# Side-chain recognition between a minibinder and shikimate kinase

The target is shikimate kinase from Kribbella.

Target sequence: MSLVSALVLSGPPGVGKSMVGWRVFDRCTDLGQDPALVDLDLMGAAWPAPPDDPHQARLKATNLAAVWSNYRAAGSRRLIIAGVVEDEGERKLLEVATGGAVVICRLEAPDDELAQRILGRGREGGADVARLVARAVELSAQLAAHDVSDYSVGTGGRTIDEVADEVLARWDKP

Starting minibinder: SRYERRLRSLREFLEIFKGILERAPPESAERIARLFREEFRRRARELGDDGRELLREFLRALNEWRRRRRRRRR

Computed backbone of the complex, before any changes:
């Protein structure tokens, strides 16, 4: 069983979930807190897509449970999860997978900053980068409208250190 | 061919752009439009006359969107 609630960094593509996740990880190592970090997108990246599993939420949770079990056995005590959480059903799947409560931090940024970051990544992607921008705009609006997070942190116009420090401080004080 | 794939991709890019402008909040939409314009220009340069035709279509769509936005004042 985890000693503290797991942190989930949610938010649209381009918001910086992975980068912020790694910086929170670094902060935790500096504090002697023995963190682990899991990227949920990698926990559901399989073909063919499982039938009757929207967004591969059940597959992601199953893989997360197994990976976290291994990290705990290796000595990890705090879990950081980078991944979108769109509804309470997905929150509950993560709580079962981690064996305890989760604290969901929704990262947010203005849509033009999301677009700028996404377009800066993939010059050869053809229409794929435009589709990812469209997804980011749509998901940003959906997450704000149907907000299941415990708190939100803006990333626009801030350093990654400033963002990570706020994320960590509020994770410890939910 | 590589040329034909790029041309199809640029047409799809244009259609996605139109959709983004309809969904993006007003405070972000103009900046997104400028980012997409620059990226569209870059890609269009590789496609000769076909690229120039698509760029004209892109600019017409952008100008139409800007006109509609001006009419939606308070």
């Amino acid at each position: 069983m985890s000693l503290v609630s797991a942190l989930v960094l949610s938010g649209p593509p381009g918001v910086g979930k992975s980068m912020v996740g790694w910086r929170v990880f670094d902060r935790c190592t500096d504090l002697g807190q023995d963190p682990a970090l899991v990227d949920l997108d990698l926990m559901g990246a399989a073909w063919p897509a499982p039938p009757d599993d929207p967004h591969q939420a059940r597959l992601k949770a199953t893989n997360l449970a197994a990976v976290w079990s291994n990290y705990r056995a290796a000595g990890s005590r705090r879990l950081i999860i980078a991944g979108v959480v769109e509804d309470e059903g997905e929150r509950k799947l993560l709580e079962v997978a981690t064996g305890g409560a989760v604290v969901i931090c929704r990262l947010e940024a203005p849509d033009d900053e999301l677009a700028q970051r996404i377009l800066g990544r993939g010059r050869e992607g053809g229409a794929d980068v435009a589709r990812l921008v469209a997804r980011a705009v749509e998901l940003s609006a959906q997450l704000a409208a149907h907000d299941v997070s415990d708190y939100s942190v803006g990333t626009g116009g801030r350093t990654i250190d400033e963002v990570a420090d706020e994320v960590l401080a509020r994770w410890d004080k939910p | 061919s590589r040329y034909e794939r790029r041309l199809r991709s640029l047409r799809e890019f244009l259609e996605i752009f139109k959709g983004i402008l309809e969904r993006a909040p007003p405070e972000s939409a103009e900046r997104i439009a400028r980012l997409f314009r620059e990226e569209f220009r870059r890609r269009a340069r590789e496609l000769g006359d076909d690229g120039r035709e698509l760029l004209r279509e892109f600019l017409r769509a952008l100008n139409e969107w800007r006109r509609r936005r001006r009419r939606r004042r308070r």

All structures and outcomes described here are predictions from a structural model, plausible but untested by experiment.

## The binder's helices and their margins

The first step is I20->Y, and the modelled interface deteriorates relative to the starting design, which stays the reference. In the binder's first helix, I20 rests on the target's V133 and A134. Tyrosine gives up both and reaches V137, while the binder's S28 loses its hydrogen bond to the target's D112. The ring is probably too long for this patch of small side chains.

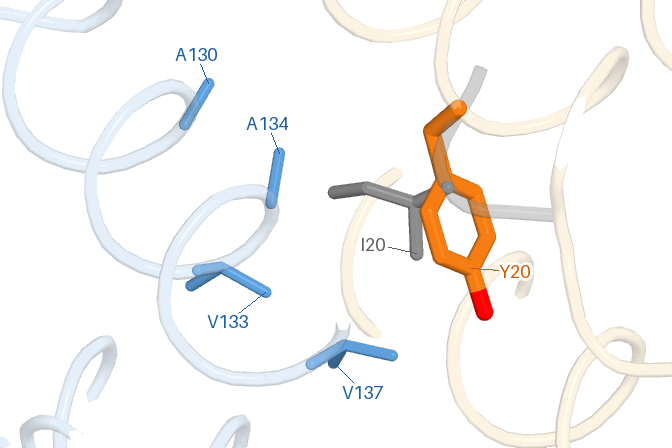
I20->Y beside target residues V133, A134 and V137, with the old side chain gray, the new one orange and the target blue. Throughout, dashed lines are the polar contacts of just the one model drawn; only those that persist from model to model count as bonds in the text.

With R42->D, in the second helix, the design comes out behind in the prediction. Neither side chain makes a lasting contact with the target, so the contacts offer no clear explanation.

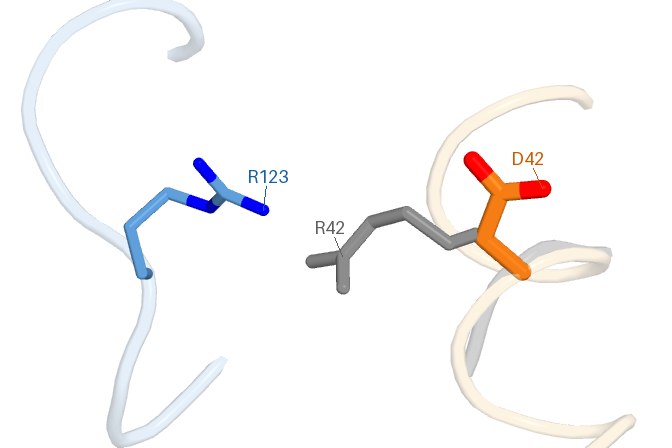
R42->D and the target's R123.

R31->L leaves the modelled interface about level, and the reference stands. This second-helix arginine forms a salt bridge with the target's D112, whereas leucine only leans against it. The bridge seems dispensable, perhaps because new hydrogen bonds, from the binder's S28 and R43 to the target's D111 and E124, offset the losses.

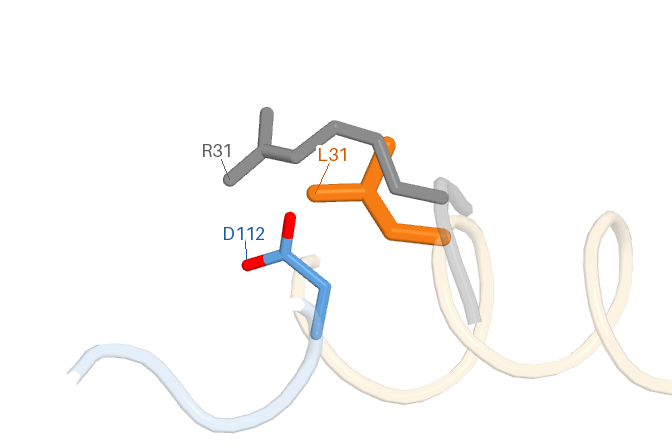
R31->L next to the target's D112.

## The G126–A127 turn and the adjoining core

S9->D + E39->Y is expected to give a stronger binder, and becomes the reference. In the first helix, S9 hydrogen-bonds to the backbone of the target's A127; aspartate bonds to the backbone of both G126 and A127 and nestles against them. A target helix begins here, and the free NH groups at a helix start typically welcome a carboxylate. In the second helix, E39 has no stable partner, while tyrosine lies against the target's L119 and G126. Either substitution, or both, could account for the gain.

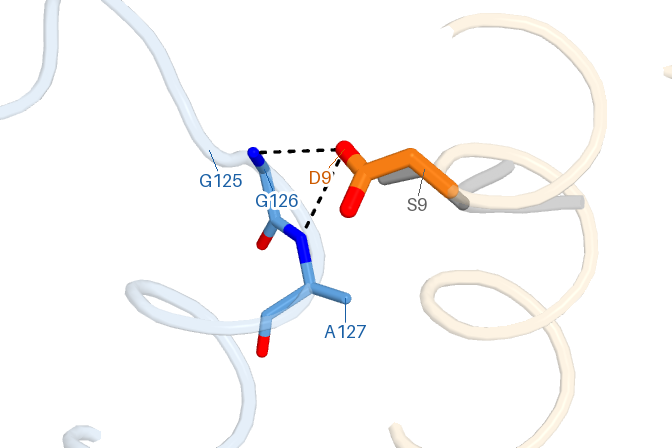
S9->D at the target's G125, G126 and A127.

After D9->N, the modelled interface deteriorates sharply. Asparagine is nearly the same shape as aspartate, yet it loses both backbone hydrogen bonds and touches only the target's A127. This suggests that the charged pair of acceptor oxygens matters more than shape alone.

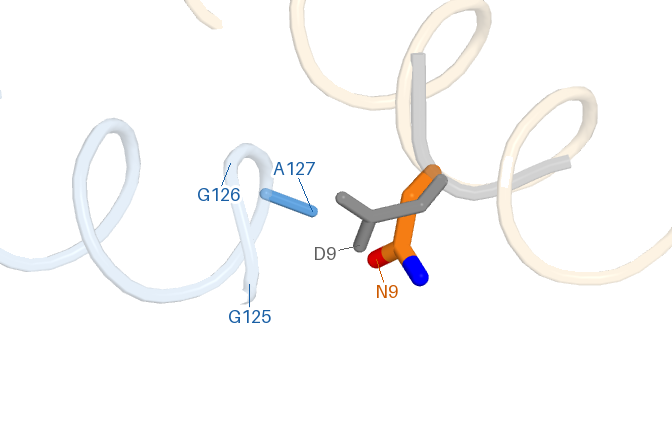
D9->N with target residues G125, G126 and A127.

The pair E12->Q + F36->W falls behind the reference in the prediction. In the first helix, glutamine trades the salt bridge with the target's R131 for a hydrogen bond and leaves A127. In the second, tryptophan keeps phenylalanine's contacts with the target's A130 and V133 but loses L119. The missing charge, the larger ring or both may be responsible.

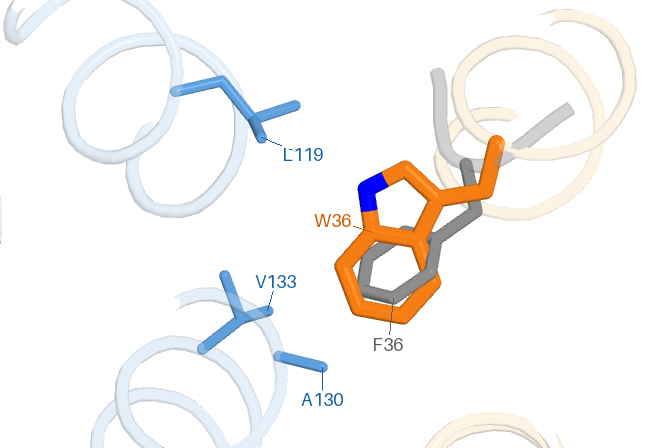
F36->W among the target's L119, A130 and V133.

I16->K + I20->L is expected to make a much weaker binder, and the model cannot place it reliably on the target. In the reference, these first-helix isoleucines cover the target's A127, A130, R131, V133 and A134. Lysine would bring a positive charge onto a largely nonpolar surface beside R131, and leucine would alter the fit, but their effects cannot be separated.

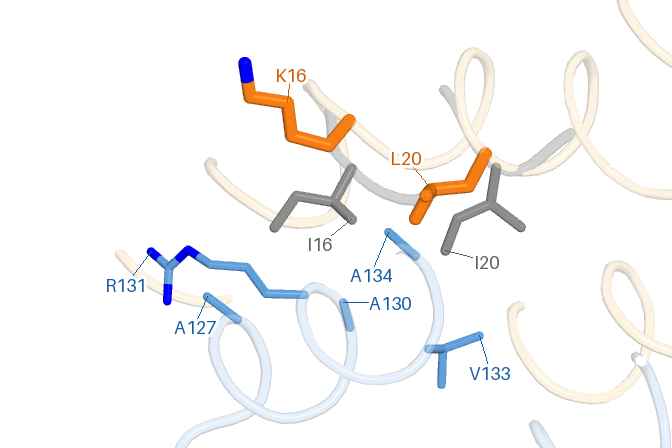
I16->K + I20->L laid onto the earlier design's pose, with the target's A127, A130, R131, V133 and A134.

With D9->I + R31->H, the design drops far behind in the prediction, and its position on the target becomes uncertain. Isoleucine cannot make aspartate's hydrogen bonds to the target's G126 and A127, and histidine, shorter than arginine and mostly neutral, is unlikely to keep the salt bridge to D112. The earlier single substitutions make position 9 the likelier cause, although histidine is not tested alone.

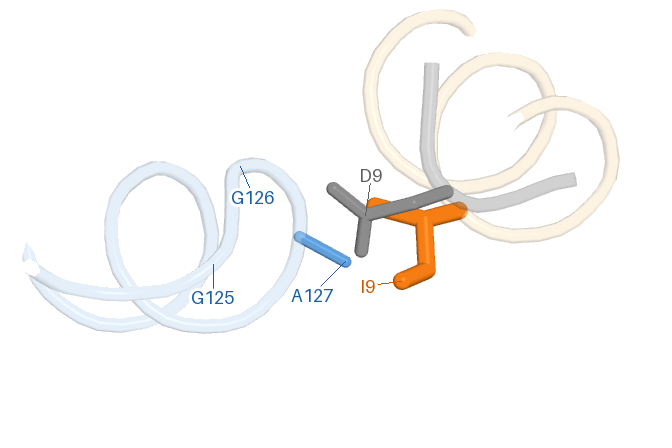
D9->I near the target's G125, G126 and A127.

## The surface around D111 and V137

The modelled interface deteriorates severely with I32->Q, leaving no dependable bound arrangement. From the second helix, I32 presses against the target's D111 and D112. Although these partners are acidic, a polar amide is a poor replacement, possibly because the isoleucine fills space between the two proteins and helps hold the binder's helices together.

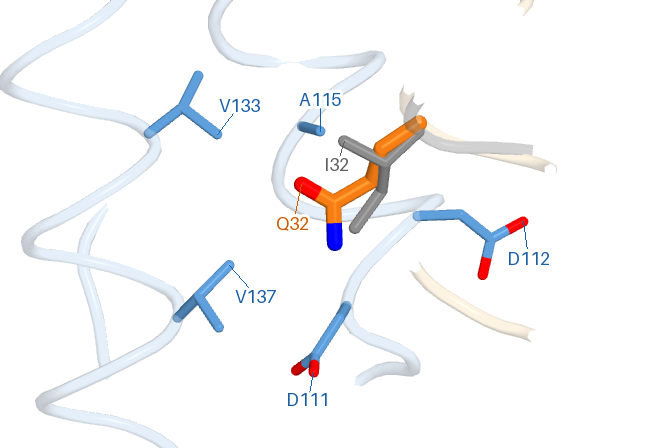
I32->Q with the target's D111, D112, A115, V133 and V137.

A24->E yields what is expected to be a weaker binder. In the loop joining the binder's first two helices, alanine only grazes the target's V137. Glutamate contacts both V137 and D111, bringing two negative charges together. The binder's I20 also loses the target's V133, and S28 its hydrogen bond to D112, so repulsion or crowding may be disturbing the neighbours.

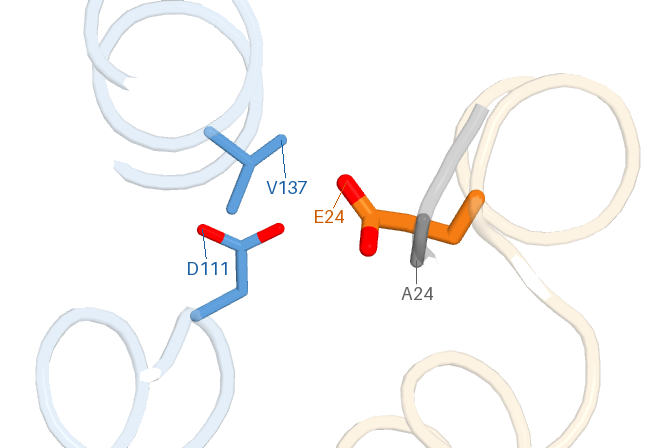
A24->E beside the target's D111 and V137.

The prediction is essentially unchanged by R23->K, and the reference is kept. At the end of the first helix, arginine forms a salt bridge with the target's E138, while lysine merely brushes V137 and E138. This peripheral bridge appears to contribute little.

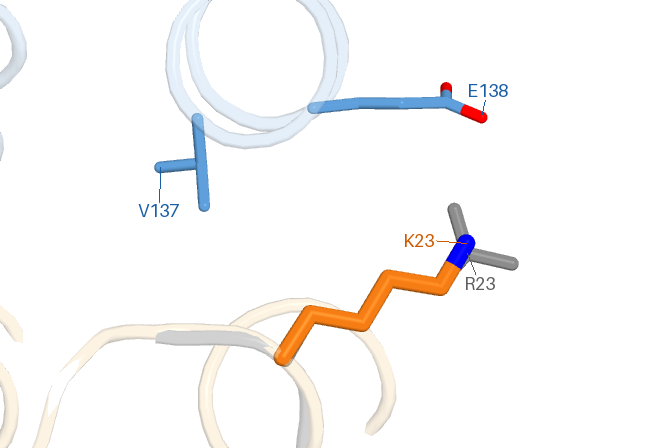
R23->K near the target's V137 and E138.

## The target's flanking loops

D9->Y comes out far behind in the prediction, with no well-defined placement on the target. A bulky ring replaces the carboxylate that bonds to the backbone of the target's G126 and A127. As with asparagine and isoleucine, the loss of a compact, negatively charged acceptor is a plausible cause.

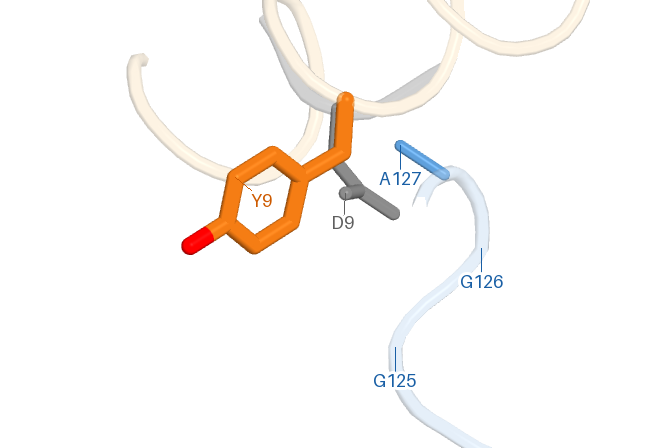
D9->Y at the target's G125, G126 and A127.

With R43->M, the modelled interface improves, and this design takes over as the reference. In the second helix, the arginine now makes only glancing contact with the target's E124. Methionine settles against G126, which the binder's Y39 no longer touches. A flexible, uncharged chain may suit the exposed backbone of a glycine, though this small exchange of contacts explains the gain only partly.

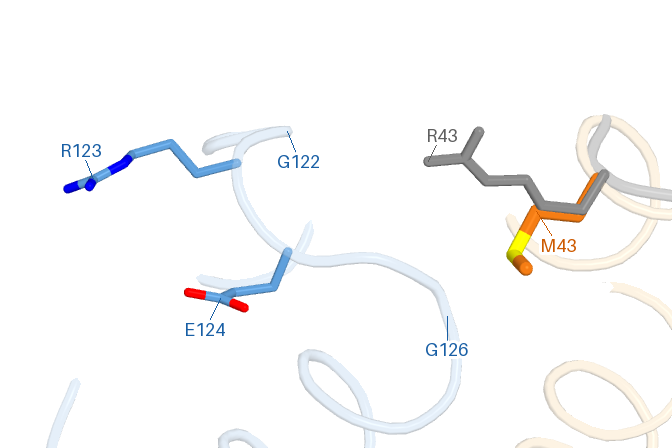
R43->M with the target's G122, R123, E124 and G126.

P25->E is expected to be a stronger binder and is carried forward as the reference. The proline in the binder's loop simply rests on the target's D111. Glutamate keeps that contact and adds hydrogen bonding with D111 that involves the backbone of both residues, while the binder's S28 gains a bond to the backbone of the target's D112. Proline has no backbone NH, so restoring that donor may be part of the benefit. The new bonds apparently outweigh the closeness of two negative charges, which at position 24 comes without such compensation.

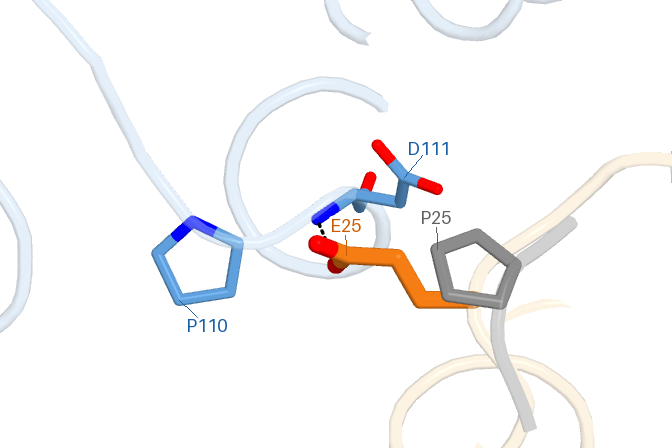
P25->E beside the target's P110 and D111.

E46->D neither advances nor sets back the design in the prediction, and the reference is retained. Neither acid at this second-helix position holds a contact with the target, consistent with the shorter chain making little difference. The binder's M43 touches the target's G126 here, a contact that seems to come and go between models.

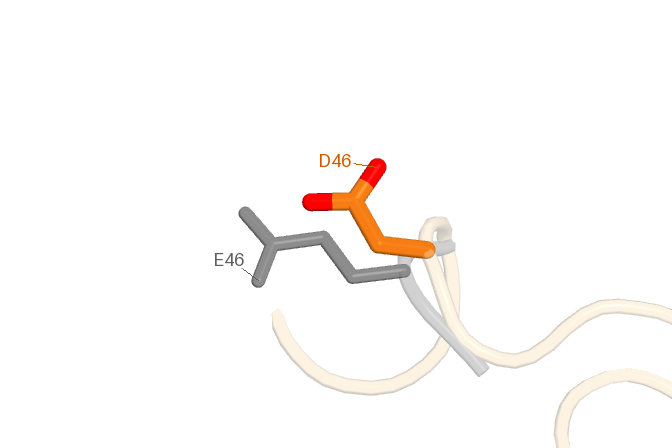
E46->D, with no target residue close enough to be drawn.

## The assembled interface

The best design carries S9->D + P25->E + E39->Y + R43->M. It comes out far ahead of the starting design in the prediction, and its interface is modelled with confidence.

Final minibinder: SRYERRLRDLREFLEIFKGILERAEPESAERIARLFREYFRRMARELGDDGRELLREFLRALNEWRRRRRRRRR

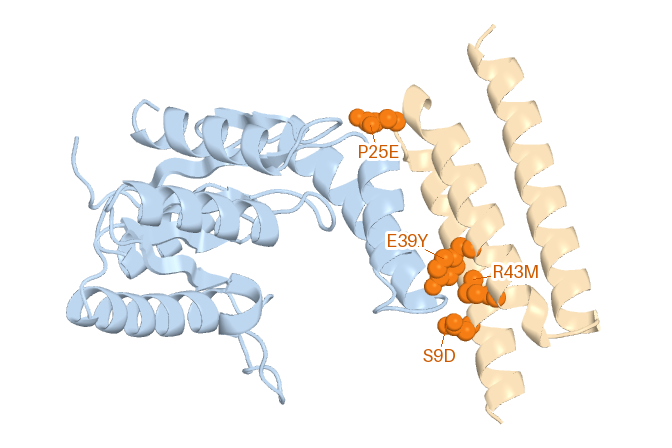
The whole final complex, with the target pale blue, the binder pale orange and the side chains that differ from the start as orange spheres.

## What the target wants from a binder

The predictions favor a nonpolar centre with backbone hydrogen bonds at either end. At one end, binder position 9 prefers aspartate against the target's G126–A127 turn, and asparagine, tyrosine and probably isoleucine are best avoided. At the other, E25 and S28 of the binder bond to the target's D111 and D112.

Between them, the binder's F13, I16, I20, L35 and F36 cover the helical surface formed by the target's A115, L119, A130, V133 and A134. Y39 extends that cover over the target's L119 and V129, and methionine is favored over arginine at binder position 43. Positions 20 and 32 do best with isoleucine, rather than tyrosine and glutamine respectively. Lysine at 16 and tryptophan at 36 are suspect, although each appears only in a pair.

The binder's salt bridges from R23 and R31 appear replaceable, while the one from E12 to the target's R131 is prudent to keep. The predictions disfavor glutamate at binder position 24 and, for no evident reason, aspartate at 42.